Nanobody variants against Saccharolobus solfataricus methionine aminopeptidase

The target is methionine aminopeptidase from Saccharolobus solfataricus: MTEDELNKLLLAGKIAAKARDEVSLDVKASAKVLDICEEVESIIIENKAFPSFPCNISINSEAAHYSPTINDEKRIPEGAVVKLDLGAHIDGFISDTAITISLDSRYQRLLDASKTALEAAITNFKAGLSIGEIGRVIEKVIRAQGYKPIRNLGGHLIRRYELHAGVFIPNVYERGLGVIQSDSVYAIEPFATDGGGEVVEGKSITIYSLKNPNIKGLSSRENELIDFIYTRFNYLPFSERWLKEFSTNVDELRNNIKNLVKKGALRGYPILIEIKKGVVSQFEHTVIVKGDSIIVSTKSL

The starting nanobody, numbered sequentially along its chain, is: QVQLVESGGGVVQPGRSLRLSCAASGFTFSYYDMGWYRQAPGKQRELVASISSSGGSTNYADSVKGRFTISRDNSKNTMYLQMNSLKPEDTAVYYCAAGRYYEWGLSYDHWGQGTQVTVSS

Structure prediction before any mutation:
Amino acid sequence: MTEDELNKLLLAGKIAAKARDEVSLDVKASAKVLDICEEVESIIIENKAFPSFPCNISINSEAAHYSPTINDEKRIPEGAVVKLDLGAHIDGFISDTAITISLDSRYQRLLDASKTALEAAITNFKAGLSIGEIGRVIEKVIRAQGYKPIRNLGGHLIRRYELHAGVFIPNVYERGLGVIQSDSVYAIEPFATDGGGEVVEGKSITIYSLKNPNIKGLSSRENELIDFIYTRFNYLPFSERWLKEFSTNVDELRNNIKNLVKKGALRGYPILIEIKKGVVSQFEHTVIVKGDSIIVSTKSL
Amino acid sequence: QVQLVESGGGVVQPGRSLRLSCAASGFTFSYYDMGWYRQAPGKQRELVASISSSGGSTNYADSVKGRFTISRDNSKNTMYLQMNSLKPEDTAVYYCAAGRYYEWGLSYDHWGQGTQVTVSS
Repeated sequence: MTEDELNKLLLAGKIAAKARDEVSLDVKASAKVLDICEEVESIIIENKAFPSFPCNISINSEAAHYSPTINDEKRIPEGAVVKLDLGAHIDGFISDTAITISLDSRYQRLLDASKTALEAAITNFKAGLSIGEIGRVIEKVIRAQGYKPIRNLGGHLIRRYELHAGVFIPNVYERGLGVIQSDSVYAIEPFATDGGGEVVEGKSITIYSLKNPNIKGLSSRENELIDFIYTRFNYLPFSERWLKEFSTNVDELRNNIKNLVKKGALRGYPILIEIKKGVVSQFEHTVIVKGDSIIVSTKSL
Repeated sequence: QVQLVESGGGVVQPGRSLRLSCAASGFTFSYYDMGWYRQAPGKQRELVASISSSGGSTNYADSVKGRFTISRDNSKNTMYLQMNSLKPEDTAVYYCAAGRYYEWGLSYDHWGQGTQVTVSS
């Protein structure tokens, strides 16, 4: 990792932390989810970075993978537990962070479980440590508060233009996952729930990424859309909201995206929902491992 | 050492049944979502059925709905695929796979070597 690469990672982290901390204050009952996520994305762009993925805003039993659609009318309910998940990149050097906000004081202990688990995981995070031991730390903290960690969702290794680069950071103890590597970037994201501790896919798909740009048999218009996606987002996730420049006809755009997913050119990310409809809390930081030290790039300013 | 070992494949006549098993070792089976995939000659590998880590949620490809049943026994570290009313188009190598959700995608981390299913008269 060069000094220039490290500086880009650190700056991307500061910008993401700024967006997270400023916009979380606007998470209130009746606020439109579209307004919240556009504000996140606007702060990132105004600070000379790009969103590394569409702003996620997941409510109650929704764990992940909802981003507002074009003209989305969804509003935050009274008493909601809201996960705001966002990231920034500079030349493909990525930050990824999340905060949970509860509009119902009865869920504060649930929030504390995932937040304290994140703090404990970071305190123990070092090169050479078994990755499964991070899961043990997270699991112990969450279960001690009377909640369950989500066992089939977790953190990940990050690389340039790769949000998840193949290494899993678990929320539960597990052997055989290898060790934390120096000169590496990880997202650590404990998920706690009062439900069953497992996510399943829902029906809604609002987030996509490029999977295979070389699929044959596409129309001229479909190939133009793939070129637009690659040029603007590389292999990073995107939202239909970021494609308005390509097409003003929303129905045509949505049909093109659906067809490209069906043909294998794009990947869709279905919404993830807690299996028993339990409420989910998530906190997340990006951590840079350098030598024998770690840097939390998304730490509050 | 992580292993997924499929068994139960073979040659059968159309309309008959087979039961596939996938024995898992070397990882914590109950933490993983499981899937059966198949690949016919000259075709891409496709998902046939999937089951959540607890067994509480299942999903099926349209081509097999009503004919195939996925299940798991976490106490035996084994996943199953009951395949009824088999058709020639079900002919493929069947693979078991184990995966979890990274925040940005499902990734199948472990794959078996596959078992051949051939449906012909």

All structures and binding effects described here are computed predictions, and none has been measured.

The first variant is p.Ser50Val + p.His110Tyr, in the binder's CDR2 and CDR3 respectively. Neither original residue has a lasting contact with the target. By the model, the variant is slightly less likely to bind, so the starting design remains the baseline. The new side chains also make no stable contact. Binder Ser52 loses its hydrogen bond to target Glu198, and binder Asp33 now lies near that like charge, suggesting an indirect cost.

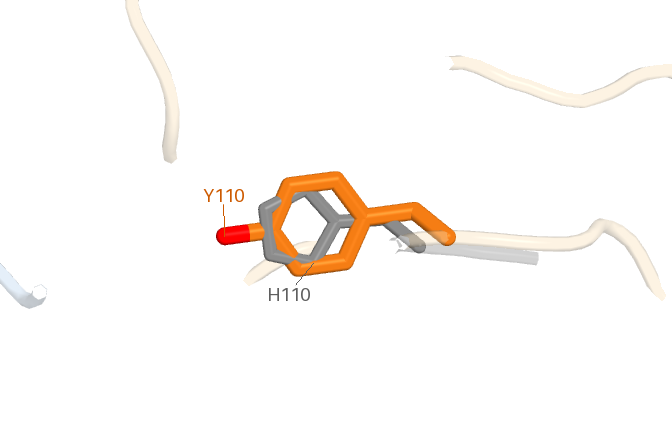
The p.His110Tyr site, with no target residue near enough to draw; close-ups show old side chains gray, new ones orange and target residues blue. Only one of the repeated predictions is pictured each time, with dashes for its possible hydrogen bonds; the text goes by what most predictions agree on, which may be fewer bonds.

The variant p.Ser50Thr + p.His110Tyr changes the same two noncontacting positions. It is predicted to be about as likely to bind as the baseline and is not kept. Neither new residue engages the target. Since both variants share Tyr110, the earlier slight loss may stem from valine.

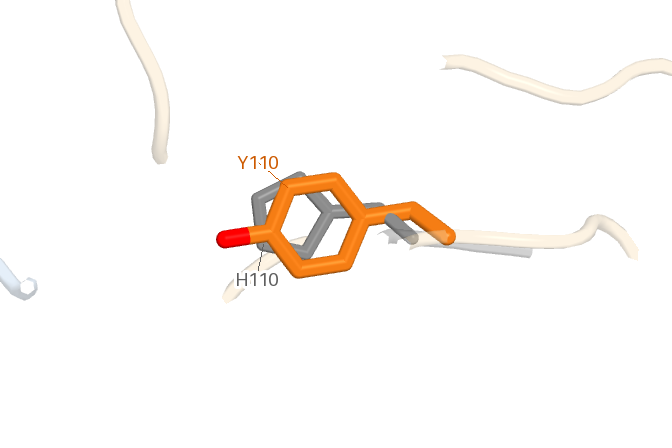
The p.His110Tyr edit, with no target residue in drawing range.

In p.Tyr31Phe + p.His110Tyr, the edit at 110 joins one in CDR1, where Tyr31 rests against target Arg151, Val172 and Glu174. The modelled likelihood of binding hardly moves, and the baseline stays. Phe31 keeps the same partners, so the hydroxyl appears dispensable.

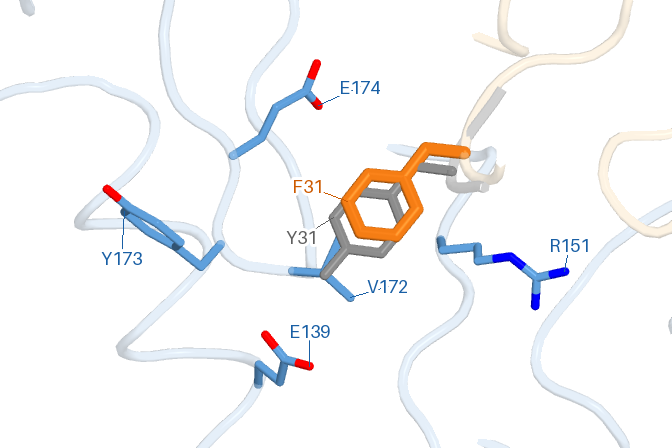
The p.Tyr31Phe edit beside target Arg151, Val172 and Glu174.

Next, p.Ser107Glu + p.His110Tyr replaces two CDR3 residues that lack stable target contacts. This variant is more likely to bind, by the model, and becomes the baseline with both edits. Glu107 forms a salt bridge with target Arg267, and the backbone of binder Leu106 hydrogen-bonds to the same arginine, although binder Ser52 loses its bond to target Glu198. The new charge pair is the probable cause, as Tyr110 makes no steady contact and has accompanied no earlier gain.

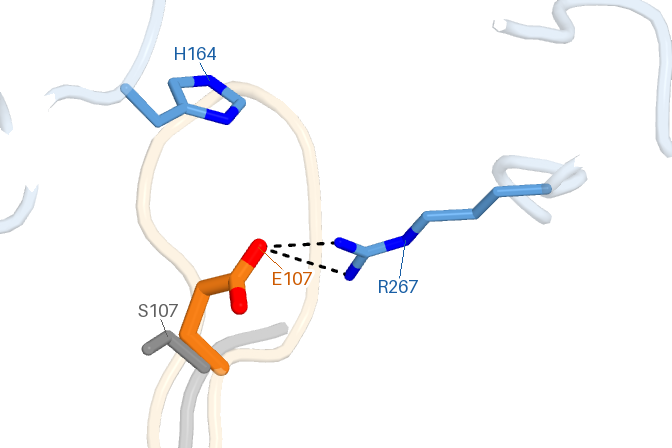
The p.Ser107Glu edit with target His164 and Arg267.

The single edit p.Glu103Gly removes a CDR3 glutamate that hydrogen-bonds to target His65, Gly154 and His156 but sits close to target Asp85, Asp96, Glu189 and Glu284. The model finds the variant more likely to bind, and it is carried forward. Gly103 only brushes the target, while binder Glu107 now also leans on target His164. Withdrawing a negative charge from an acidic pocket probably relieves enough repulsion to outweigh the lost contacts.

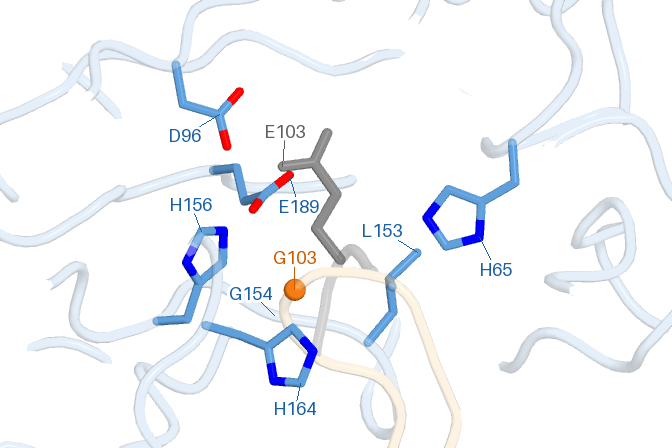
The p.Glu103Gly edit among target His65, Asp96, His156 and Glu189.

In p.Asp33Asn + p.Gly103Glu + p.Glu107Ser, two reversions accompany an edit to Asp33, which hydrogen-bonds to target Asn152 and lies near target Glu198. Binding is far less likely by the model, and the baseline holds. Asn33 keeps the hydrogen bond without the charge, but Glu103 is back among the acids and Ser107 has no bridge to target Arg267. These reversions probably mask any effect of Asn33.

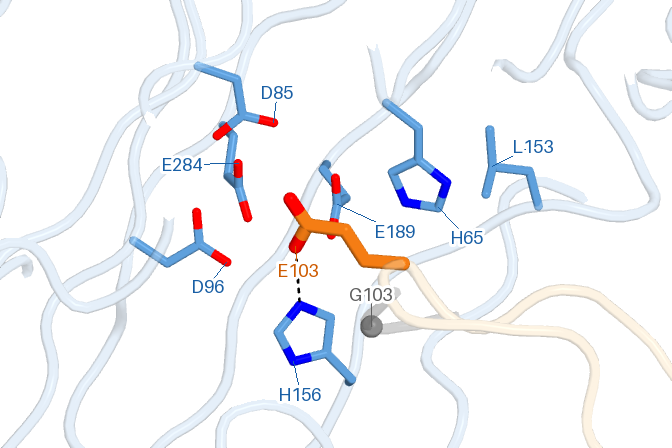
The p.Gly103Glu edit with target His65, Asp85, Asp96, Glu189 and Glu284.

The variant p.Gly103Glu + p.Glu107Asp replaces the lightly touching glycine and shortens the acid paired with target Arg267. It is predicted to be much less likely to bind and is set aside. Asp107 preserves the salt bridge and hydrogen-bonds to target His164. That points to renewed repulsion at Glu103 as the main cost, though a contribution from the shorter acid cannot be excluded.

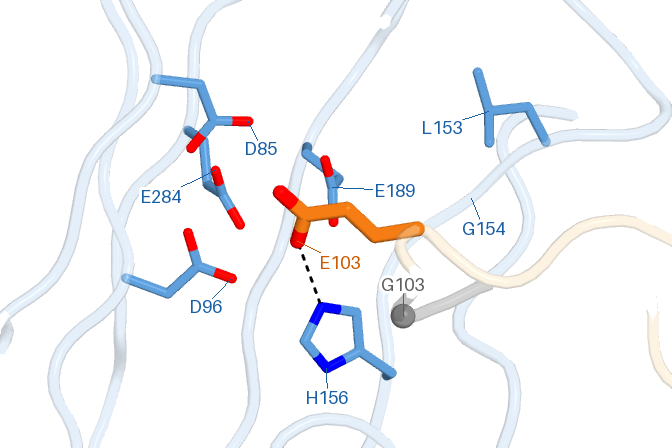
The p.Gly103Glu edit near target Asp85, Asp96, His156, Glu189 and Glu284.

With p.Gly103Met + p.Glu107Ser, neutral side chains replace the pocket glycine and the glutamate that contacts target His164 and Arg267. The model rates this variant far less likely to bind, leaving the baseline unchanged. Met103 lies against target Ala64, His65 and Asp85, and the salt bridge disappears. A hydrophobic chain may suit this polar pocket poorly, but its effect cannot be separated from the loss at 107.

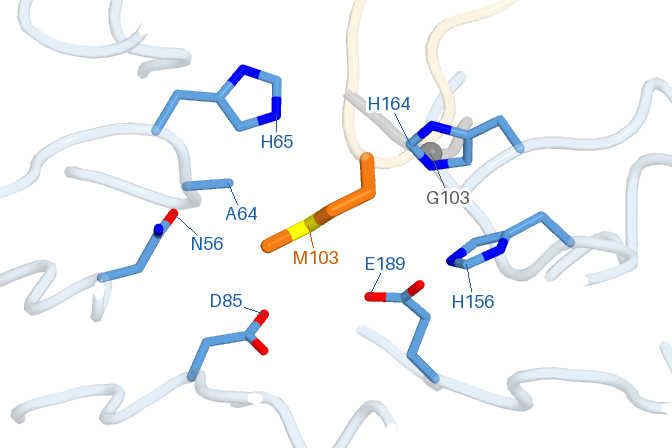
The p.Gly103Met edit beside target Ala64, His65 and Asp85.

The combination p.Gly56Tyr + p.Gly103Glu + p.Glu107Ser restores the starting residues at 103 and 107 and enlarges a CDR2 glycine that grazes target Ile275. It is computed to be far less likely to bind and is dropped. Tyr56 settles against Ile275, but any benefit seems small beside the returning repulsion and the missing salt bridge.

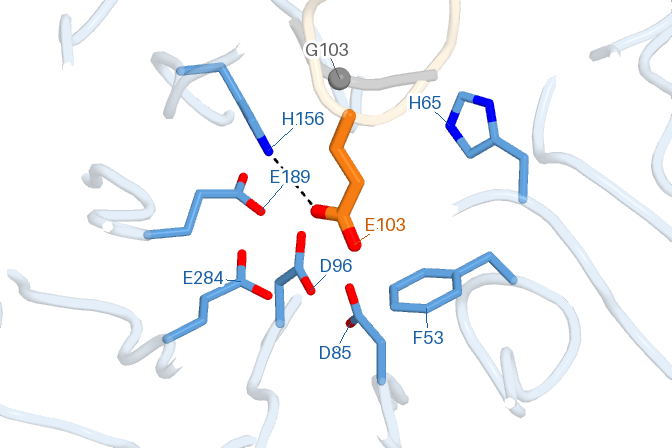
The p.Gly103Glu edit amid target Phe53, His65, Asp85, Asp96 and Glu189.

The edit p.Tyr102His alters a CDR3 ring that lies against target His156, Gly166, Val167 and Phe168. Binding becomes more likely, by the model, and this variant is the new baseline. His102 touches target Phe168 and His164 and hydrogen-bonds to the latter. The backbone of binder Gly103 now bonds to target His65 and Gly154, while binder Trp104 loses its backbone bond to His65 and its contact with target Pro237. The smaller, polar ring may let the loop seat better.

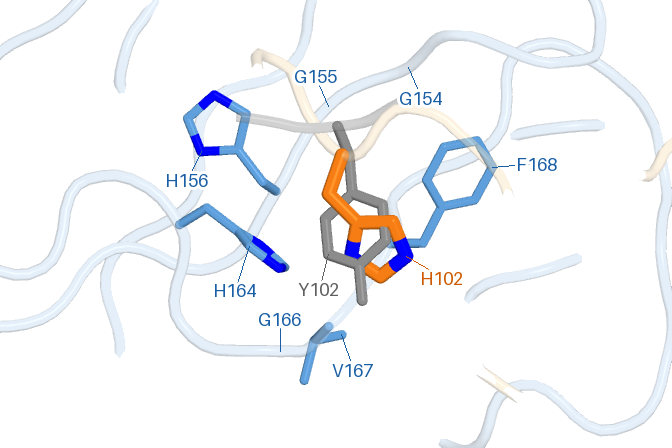
The p.Tyr102His edit with target His156, His164, Gly166, Val167 and Phe168.

In p.His102Phe + p.Gly103Glu + p.Glu107Ser, the outgoing residues bond to target His164, to His65 and Gly154, and to Arg267, respectively. The variant is far less likely to bind in the model, so the baseline stands. Phe102 contacts target His156, His164 and Phe168, but its ring cannot supply the hydrogen bond. With Glu103 facing the acids and the salt bridge gone, all three edits could contribute.

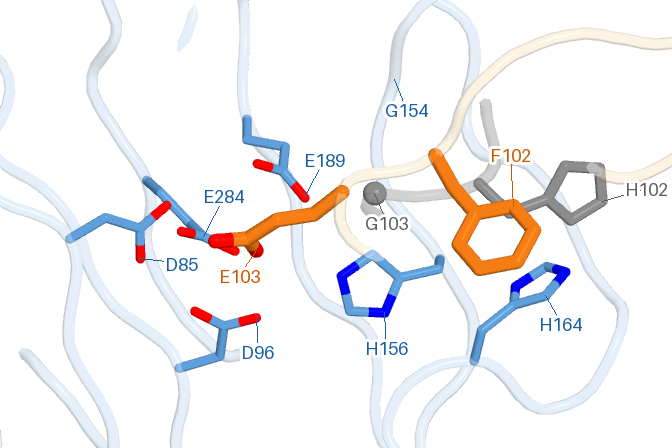
The p.His102Phe + p.Gly103Glu edits near target Asp85, Asp96, His156, His164 and Glu189.

The pair p.His102Tyr + p.Gly103Lys exchanges the histidine bonded to target His164 and the glycine bonded to target His65 and Gly154. By the model it is less likely to bind, and it is not retained. Lys103 forms salt bridges with target Asp85, Asp96 and Glu284, while Tyr102 lacks the bond to His164. Complementary charge thus fails to make up for the reversion. Burying lysine may carry a desolvation cost, but this variant does not isolate it.

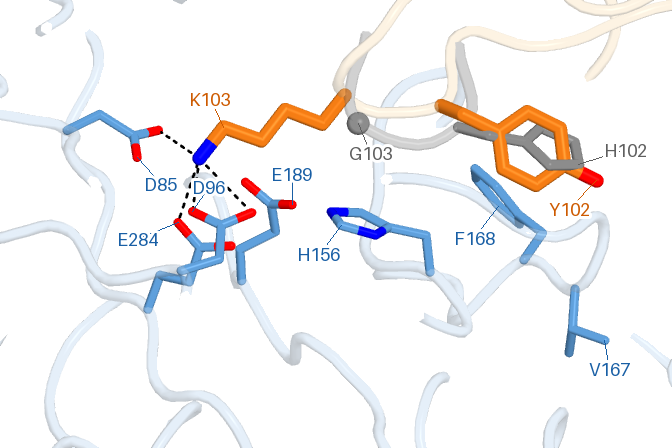
The p.His102Tyr + p.Gly103Lys edits with target Asp85, Asp96, Phe168 and Glu284.

The variant p.Ser57Tyr + p.Trp104Met changes a serine touching target Val200 and a tryptophan nestled among target Phe53, His65, Leu163, Ile207 and Tyr269. Its predicted chance of binding is about the same, and the baseline is kept. Tyr57 adds contact with target Ile275. Met104 gives up Phe53 and Leu163 but keeps the others and reaches target His164 and Pro237. Methionine may be an adequate hydrophobic substitute, or the two edits may offset each other.

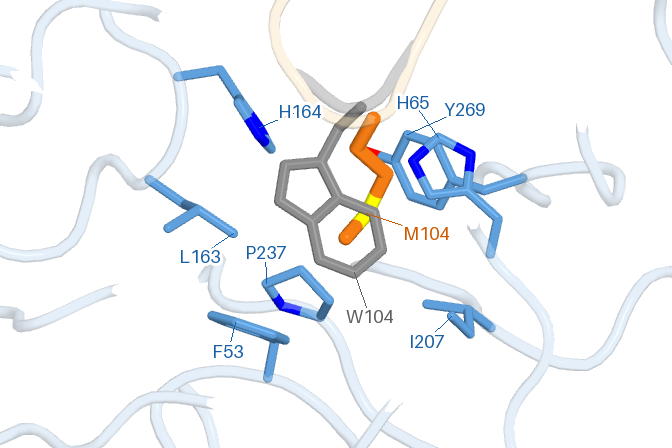
The p.Trp104Met edit among target Phe53, His65, Leu163, Ile207 and Tyr269.

In p.His102Tyr + p.Gly103Glu + p.Glu107Gln, the edits fall on the pocket glycine and the partners of target His164 and Arg267. The model makes binding far less likely, and no edit is adopted. Tyr102 hydrogen-bonds to the backbone of target Gly166. Gln107 still touches His164 but, being neutral, forms no salt bridge, and binder Leu106 loses its bond to Arg267. These losses probably add to the repulsion at Glu103.

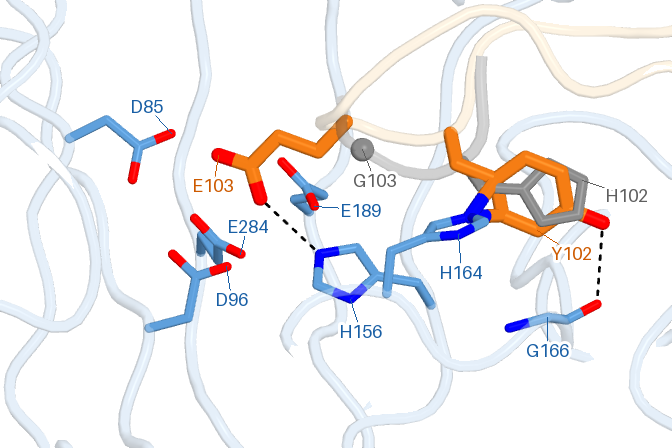
The p.His102Tyr + p.Gly103Glu edits beside target Asp85, Asp96, His164, Gly166 and Glu189.

The variant p.His102Tyr + p.Gly103Asp + p.Glu107Ser replaces the same three residues, which bond to target His164, His65, Gly154 and Arg267. It is much less likely to bind than the baseline, by the model, and is discarded. Although shorter than glutamate, Asp103 still lies near the same target acids. Repulsion presumably persists, compounded by the loss of the hydrogen bond at 102 and the salt bridge at 107.

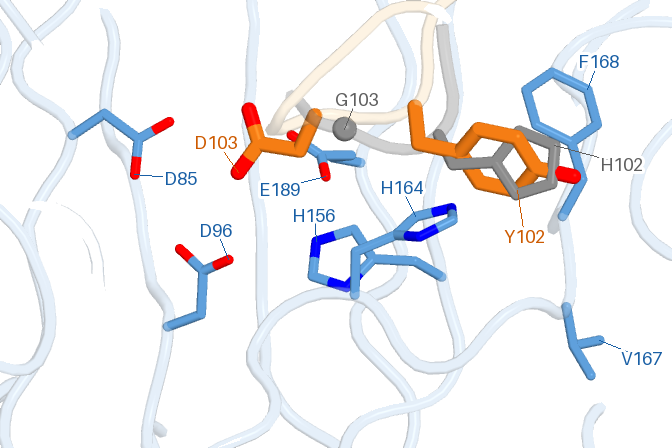
The p.His102Tyr + p.Gly103Asp edits with target Asp85, Asp96, His164, Phe168 and Glu189.

The best design overall carries p.Tyr102His + p.Glu103Gly + p.Ser107Glu + p.His110Tyr. By the model it is far more likely to bind than the starting nanobody, and its interface is predicted with confidence. Its sequence is: QVQLVESGGGVVQPGRSLRLSCAASGFTFSYYDMGWYRQAPGKQRELVASISSSGGSTNYADSVKGRFTISRDNSKNTMYLQMNSLKPEDTAVYYCAAGRYHGWGLEYDYWGQGTQVTVSS

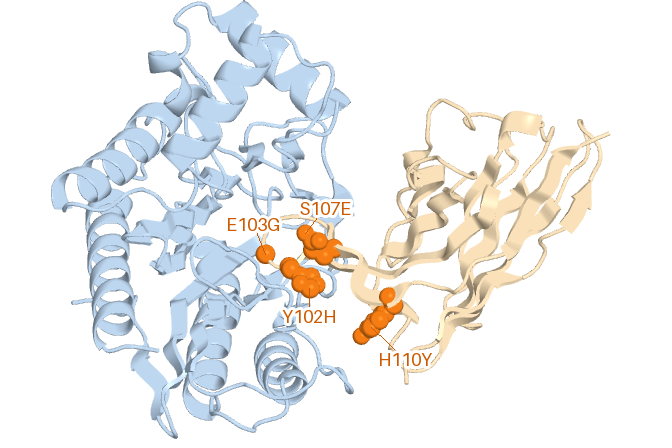
The final complex, with the target pale blue, the binder pale orange and side chains that differ from the start as orange spheres.

The predictions favor an interface carried mainly by CDR3. They prefer histidine at 102, bonded to target His164; glycine at 103, meeting the acidic pocket through its backbone; and glutamate at 107, paired with target Arg267. Position 104 holds a sizeable hydrophobic side chain against target Ile207 and Tyr269. Binder Arg100 pairs with target Glu174, binder Tyr101 bonds to the backbone of target Asn152 and Gly154, and binder Ser53 and Ser54 bond to target Glu198, although no edit tests these four. Either tyrosine or phenylalanine appears to serve at 31, and position 110 seems to matter little.

The main things to avoid, by the model, are an acid at 103 and, probably, the loss of negative charge at 107. Filling the pocket with methionine or lysine brings no predicted gain in the combinations tried, despite the added contacts.